# Tuning a minibinder against a universal stress protein

The target is a universal stress protein from Sulfolobaceae.

Target sequence: MVFKNIIVAYDGSENAKRALDVAIDLAKKYEAKLTIIEAIDTSVLVGMGLGPVPGEVINEMYNKAKRDIEEAKAKAINSGVKNVEGVNVEGDPATVVIDYAGKTGADLIVTGSRGLSTVKRIFLGSVSSRIVHEAKTPVLVVK

Starting minibinder: MEILALIVWPVEDDGDERRFILITRDDDGNVEAILIYGDPEDDYEFGEVIEIPEAIVDLIPAQ

Computed backbone of the complex, before any changes:
């Protein structure tokens, strides 16, 4: 079996960076397309107060996502991945990843974890937990 | 025992069914694939140690 279309869920966190490193190694091994995807979820700002969210806050969320993707792509290219794409998509992070995988025919989703420290219970983040339980694509959860 | 990765494999014939596989390293450094029963975020139970299928072998991190 050969993976040719790999998606890594990314948010710039240390968990996501470890997942990215594994996804890069796999993409190099299989000469696969690597898609680095980060959601822009402005809905988390709705609960901050009763008013419209300031445009400067929205712009910074978009700028951060752009920087995250540019940095992650550069790392993949510098590591030797020949076919890499970075995308930002508005929406709920887990939904964005799952839908993108289905729409593009991804054959592997790589995501991080908050902790694989105990043999009785694994601690996933909320995004990774939804991906693990809802995706129709094979998922690799990285330590 | 150290958990190296969790692999989730969807079962095509049952849209919501999925197989959970832990990749582990024991105290002697041996790497095993262990099927688990239950939810990995809840009280799961170890099932059988399985031979690492060829499709999964390439997902296991080197050392």
């Amino acid at each position: 079996m050969v993976f040719k279309n790999i998606i890594v869920a990314y948010d710039g966190s240390e968990n996501a960076k470890r997942a990215l490193d594994v996804a890069i190694d796999l993409a190099k091994k299989y000469e696969a397309k690597l898609t680095i995807i980060e959601a822009i979820d402005t809905s988390v700002l709705v609960g901050m107060g009763l008013g419209p969210v300031p445009g400067e806050v929205i712009n910074e969320m978009y700028n951060k996502a752009k920087r995250d993707i540019e940095e992650a792509k550069a790392k993949a290219i510098n590591s030797g991945v020949k076919n890499v794409e970075g995308v930002n998509v508005e929406g709920d992070p887990a939904t964005v990843v799952i839908d993108y995988a289905g729409k593009t025919g991804a054959d592997l989703i790589v995501t991080g974890s908050r902790g694989l420290s105990t043999v009785k219970r694994i601690f996933l983040g909320s995004v990774s937990s939804r991906i693990v339980h809802e995706a129709k694509t094979p998922v690799l959860v990285v330590k | 025992m150290e958990i190296l990765a969790l692999i989730v494999w969807p079962v095509e014939d049952d849209g919501d069914e999925r197989r959970f596989i832990l990749i582990t390293r024991d105290d002697d450094g041996n790497v095993e694939a262990i099927l688990i029963y239950g939810d990995p975020e809840d009280d799961y139970e170890f099932g059988e140690v399985i031979e690492i299928p060829e499709a999964i072998v390439d997902l296991i991190p080197a050392q």

All structures here, and every judgment that a change helps, harms or preserves binding, are computed rather than measured.

## The binder's strands, helix and loops

Does the pair I7L and L59T strengthen or weaken the complex with the target?

Result: It is predicted to strengthen it, and this mutant becomes the template, the best design so far and the base for further changes. On the binder's first strand, Ile7 only grazes the target, whereas Leu7 rests against target Leu140. On the binder's helix, Leu59 touches target Phe3 and Leu26; Thr59 instead meets Val22, Asp25 and Leu26 and hydrogen bonds to Lys29. Threonine's methyl and hydroxyl plausibly suit this partly polar patch, but the comparison cannot divide the credit.

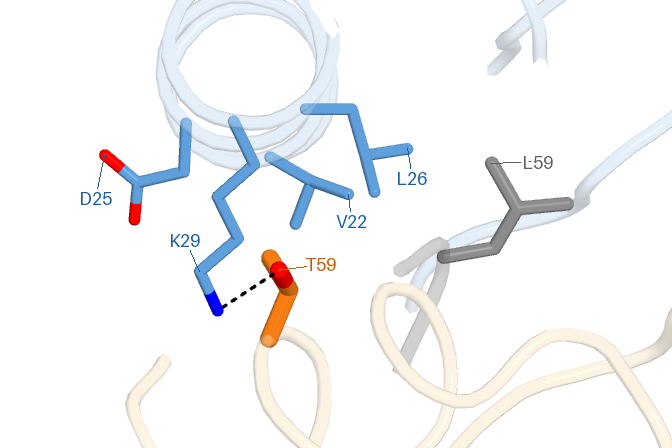
L59T beside target Val22, Asp25, Leu26 and Lys29, with the old binder laid onto the new pose, the old side chain gray, the new one orange and target residues blue. Only one of the repeated predictions is pictured each time, with dashes for its possible hydrogen bonds; the text counts only contacts that most of the models share.

Is binding worse or better with V8W and R18N?

Result: Worse, by prediction, so the template stays. Binder Trp8 keeps valine's contacts with target Val132 and Val139. On the binder's second strand, Arg18 hydrogen bonds to the backbone of target Val132, His133 and Ala135, while Asn18 makes no lasting contact. Asparagine is probably too short to reach this end of a target helix, though tryptophan's bulk may also cost something.

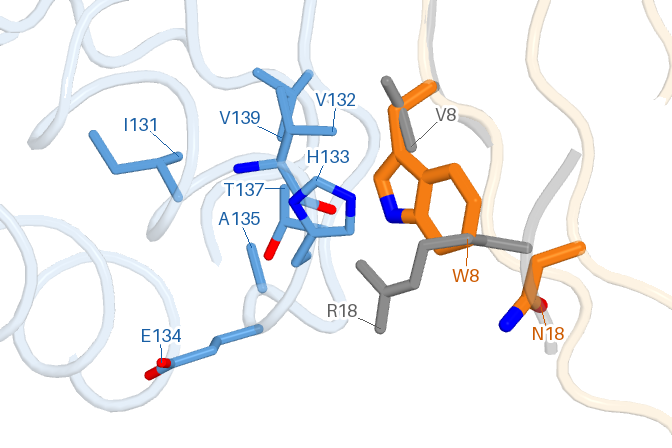
V8W and R18N near target Val132, His133, Ala135 and Val139.

When choosing designs to keep, should we expect the D39H mutant to bind worse than the template?

Result: Yes, it should bind worse, and it is set aside. In a binder loop, Asp39 both touches and hydrogen bonds to target His133. His39 keeps the touch but loses the bond, suggesting that a carboxylate is the better partner for this histidine.

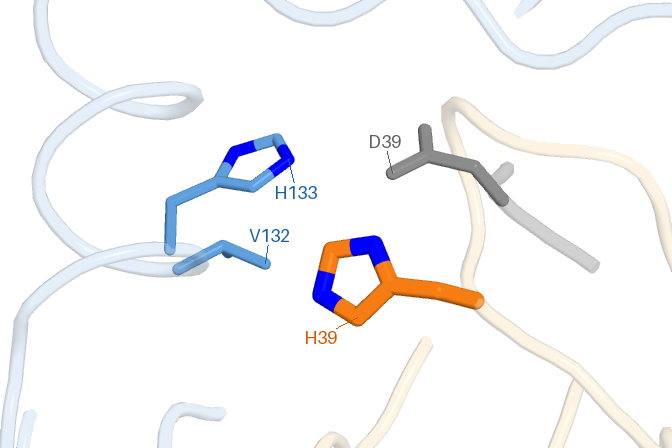
D39H beside target Val132 and His133.

True or false: W9I makes the design a weaker binder.

Result: False, it is predicted to become stronger, and W9I joins the template. On the binder's first strand, Trp9 lies against target Met1, Phe3 and Pro138; Ile9 keeps only Met1 and Pro138. The contacts do not explain the gain, although isoleucine's natural preference for strands may contribute.

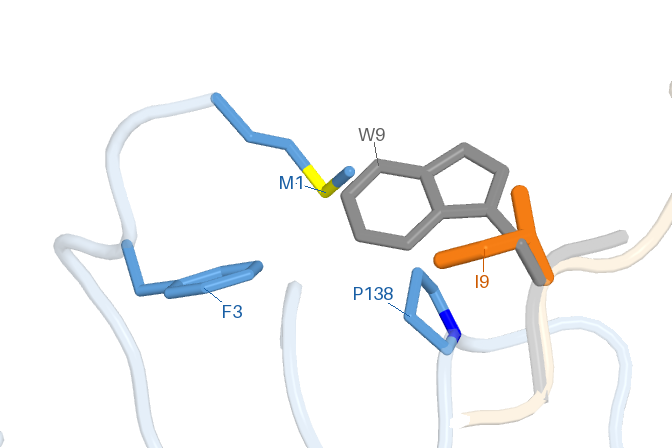
W9I among target Met1, Phe3 and Pro138.

## Around target Val22 and Leu140

Which better describes the A5Y mutant: a stronger binder than the template, or a weaker one?

Result: Neither; its modelled binding is about equivalent, and it is not kept. Binder Ala5 only brushes the target, while Tyr5 reaches from the first strand to target Val22, Leu140 and Val142. Meanwhile the binder's helix loses contacts with target Phe3 and Val22, so gains and losses may cancel.

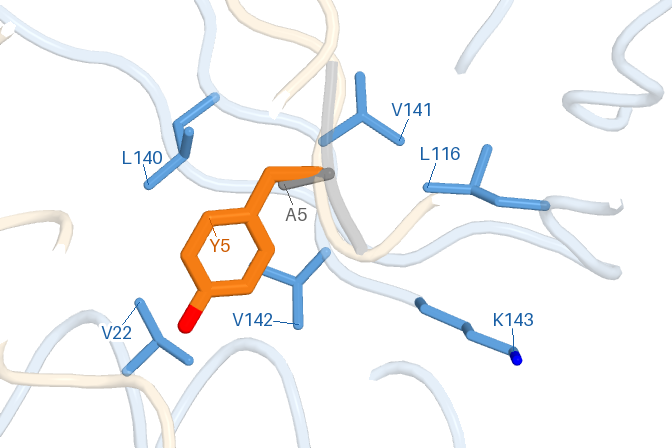
A5Y near target Val22, Leu140 and Val142.

Does combining E41L with T59W strengthen or weaken the complex?

Result: It weakens the predicted complex greatly, and both changes are dropped. Binder loop residue Glu41 hydrogen bonds to target Ser129; Leu41 touches more of the target but cannot make that side-chain bond. Binder Trp59 gives up threonine's hydrogen bonds, in this template to target Asp25 and Lys29, and lies against Val22 and Val142. Replacing polar partners with hydrophobic bulk is a likely cause, though either change could dominate.

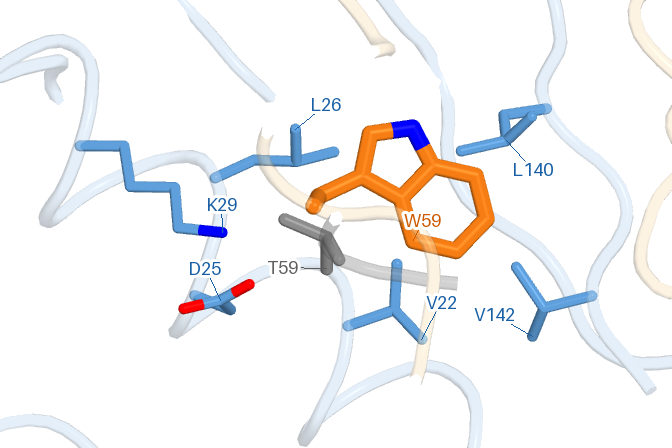
T59W among target Val22, Asp25, Lys29 and Val142.

Is binding worse or better with L7V?

Result: It is computed to be worse, so Leu7 stays. Binder Leu7 sits against target Leu140, which Val7 scarcely reaches, much like the original isoleucine. Both of those branch close to the backbone, so leucine's more distant branch may fit this spot better.

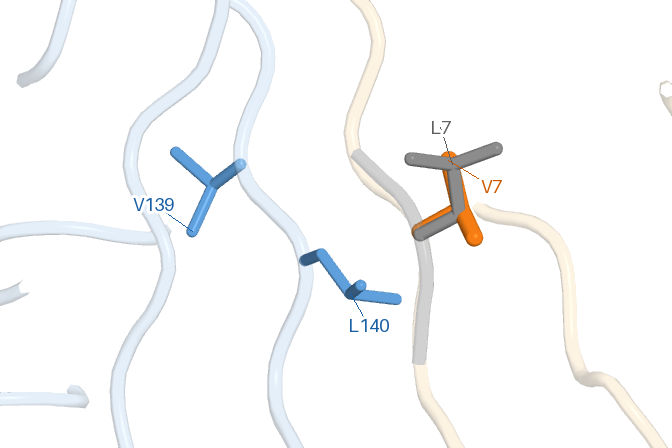
L7V beside target Val139 and Leu140.

## The binder's loop at target Lys136, its helix and its first strand

Should the mutant carrying G15P and V57L bind worse than the template?

Result: No, it is expected to bind better, and both changes are carried forward. Binder Gly15 hardly meets target Lys136, whereas Pro15 hydrogen bonds to it through the backbone. Binder position 57 has no steady target contact with either side chain. Elsewhere, binder Glu45 gains a salt bridge to target Lys120. Proline may stiffen the loop and leucine may stabilize the helix, but neither is tested alone.

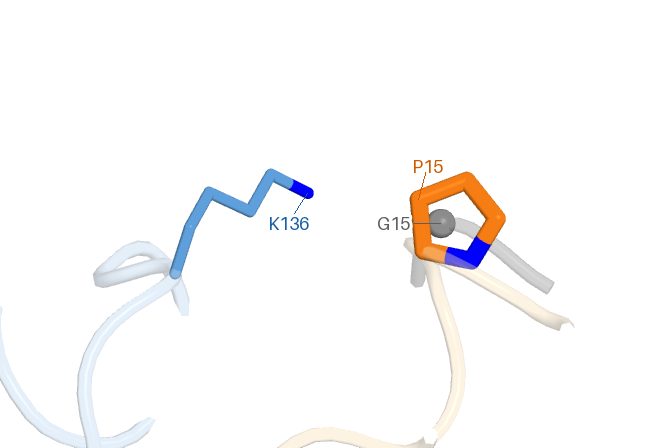
G15P beside target Lys136.

True or false: I60V makes the design a weaker binder.

Result: False; predicted binding barely shifts, and the template is unchanged. On the binder's helix, Ile60 touches target Val22 and Leu140. The smaller Val60 retains only Leu140, which appears to be enough.

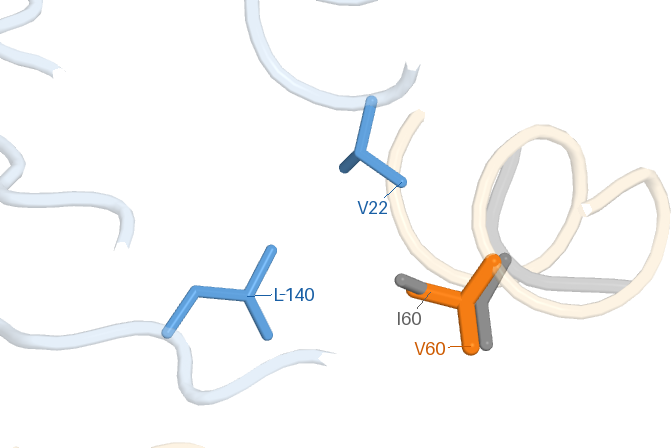
I60V near target Val22 and Leu140.

Which better describes the mutant with L4D and L6Y: stronger than the template, or weaker?

Result: Far weaker in the prediction, and it is discarded. Both binder positions keep their backbone hydrogen bonds, 4 to target Lys143 and 6 to target Val141. Tyr6 even adds target Leu116 and Ile122 to leucine's partners, Leu124 and Val141. However, binder Leu22 loses target Ile122, and binder Tyr44 and Glu45 lose polar links to target Lys120. The larger ring may displace neighbors, or aspartate, a poor strand former, may unsettle the strand.

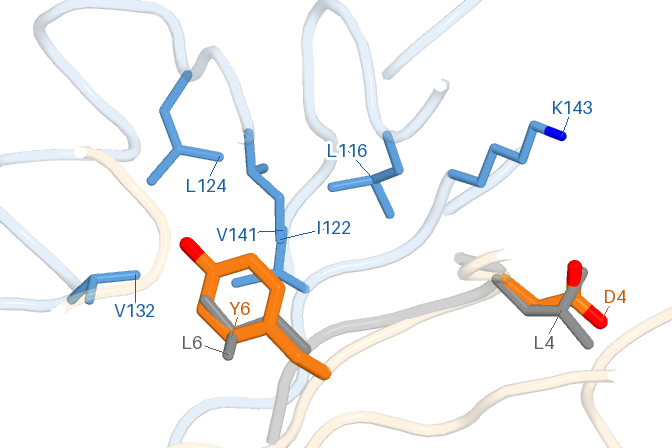
L6Y and L4D near target Leu116, Ile122, Leu124, Val141 and Lys143.

Does the pair P15T and D58E strengthen or weaken the complex?

Result: It does neither in the model, so the template stands. Binder Thr15 loses the hydrogen bond to target Lys136, and Glu58 on the binder's helix skims target Lys29 just as Asp58 does. Binder Glu45 also loses its salt bridge, which suggests that neither lost interaction is essential.

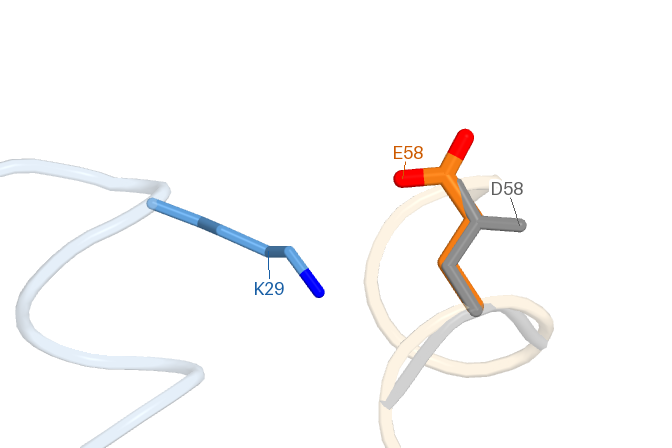
D58E beside target Lys29.

Is binding worse or better with P61A?

Result: Better, by prediction, and P61A enters the template. Neither Pro61 nor Ala61 of the binder holds a target contact, so the effect seems indirect. Alanine restores the backbone NH that proline lacks and may let the helix settle, consistent with binder Ile56 now reaching target Leu140.

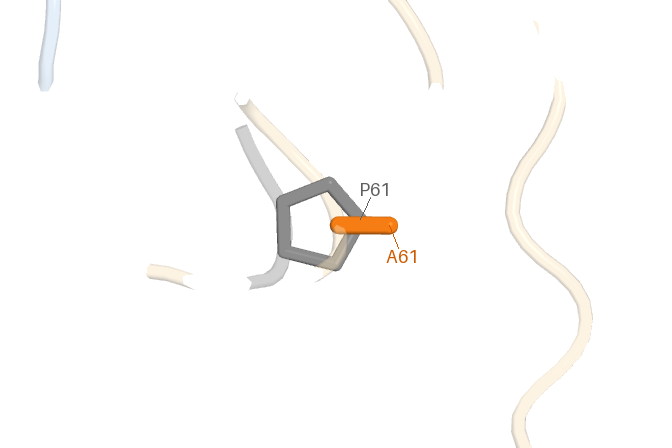
P61A, with no target residue close enough to be drawn.

## Hydrophobic side chains on the binder's strand and helix

Should we expect the V8Y mutant to bind worse than the template?

Result: Yes, it is expected to bind worse, so Val8 stays. Binder Tyr8 keeps the backbone bond to target Val139, touches that residue and hydrogen bonds to the backbone of Ala135, but loses valine's contact with Val132. Neighboring binder Ile9 also loses target Pro138. Together with the earlier tryptophan mutant, this hints that large rings fit poorly here.

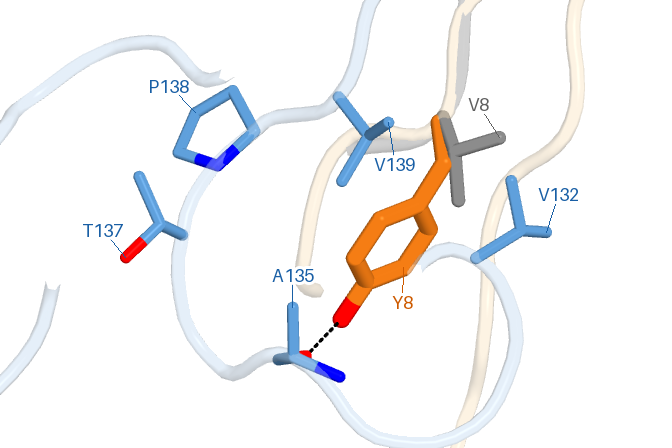
V8Y among target Val132, Ala135, Pro138 and Val139.

True or false: I56V makes the design a weaker binder.

Result: False; computed binding hardly moves, and the change is not adopted. Binder Val56 touches target Phe3 and Leu140 just as Ile56 does, so the extra carbon seems dispensable.

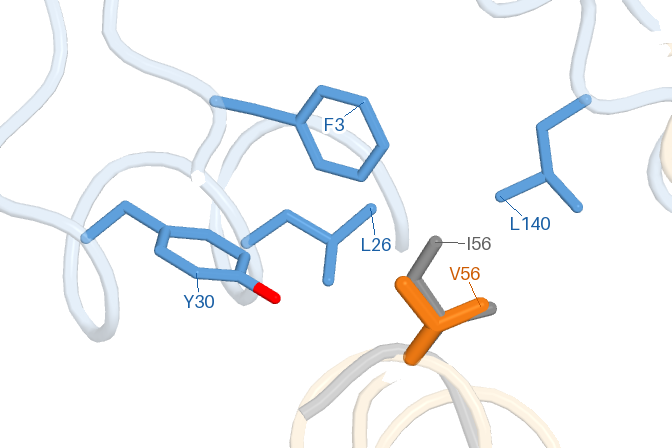
I56V near target Phe3, Leu26, Tyr30 and Leu140.

Which better describes the I60R mutant: a stronger binder or a weaker one?

Result: A weaker one, as modelled, so Ile60 stays. Binder Arg60 loses isoleucine's hold on target Val22 and Leu140, and binder Ile56 also slips off Leu140. Since valine is tolerated, this patch seems to favor a compact hydrophobic side chain over a long, charged one.

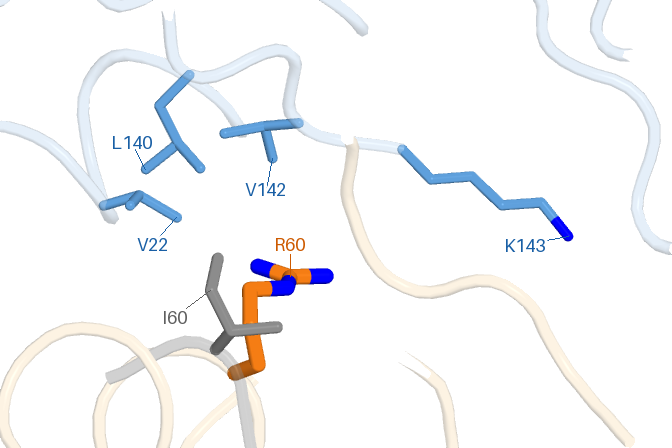
I60R near target Val22, Leu140, Val142 and Lys143.

Does combining I3V with D58S strengthen or weaken the complex?

Result: It is predicted to do neither, and the template is retained. Binder Val3 keeps isoleucine's contacts with target Leu116 and Ile122 and adds Val119. Binder Ser58 hydrogen bonds to target Lys29, which Asp58 only grazes. These added contacts bring no evident benefit, and the structures do not show why.

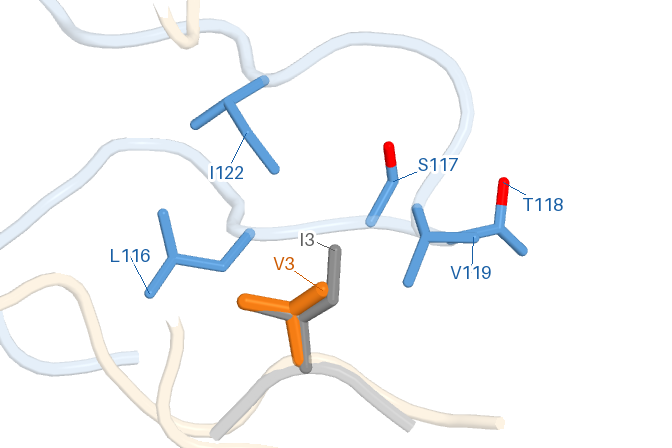
I3V beside target Leu116, Val119 and Ile122.

## The whole interface

The best design overall carries I7L, W9I, G15P, V57L, L59T and P61A, and is predicted to bind far better than the start.

Final minibinder: MEILALLVIPVEDDPDERRFILITRDDDGNVEAILIYGDPEDDYEFGEVIEIPEAILDTIAAQ

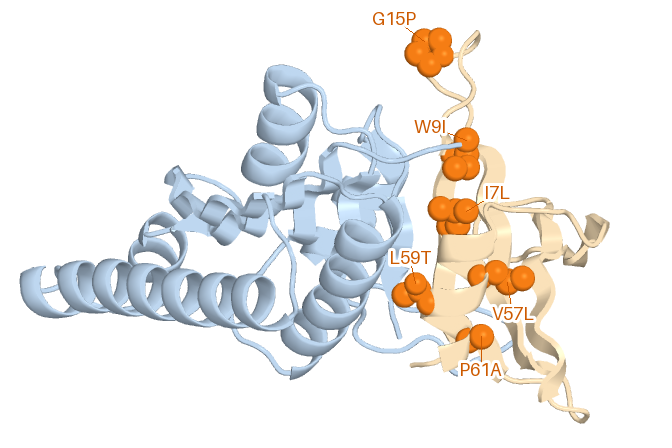
The final complex, with the target pale blue, the binder pale orange and side chains that differ from the start as orange spheres.

The predictions favor a binder whose first strand pairs, through the backbone of positions 4, 6 and 8, with target Lys143, Val141 and Val139. Aliphatic side chains suit this strand: Leu7 against target Leu140, Val8 against target Val132, and Ile9 against target Met1 and Pro138. On the binder's helix, the predictions accept isoleucine or valine at 56 and 60 and prefer alanine to proline at 61. Binder Thr59 offers a small polar partner to target Asp25 and Lys29, though it, Pro15 and Leu57 are supported only by paired changes.

Around this hydrophobic center, the favored designs keep polar links: binder Arg18 to the target backbone around His133, Asp39 to target His133, and Glu41 to target Ser129. Of these, only Asp39 is tested alone. Binder positions 3, 5, 15 and 58 appear more forgiving.

The predictions argue against valine at binder position 7, large rings at 8, histidine at 39 and arginine at 60, and most strongly against E41L with T59W and L4D with L6Y.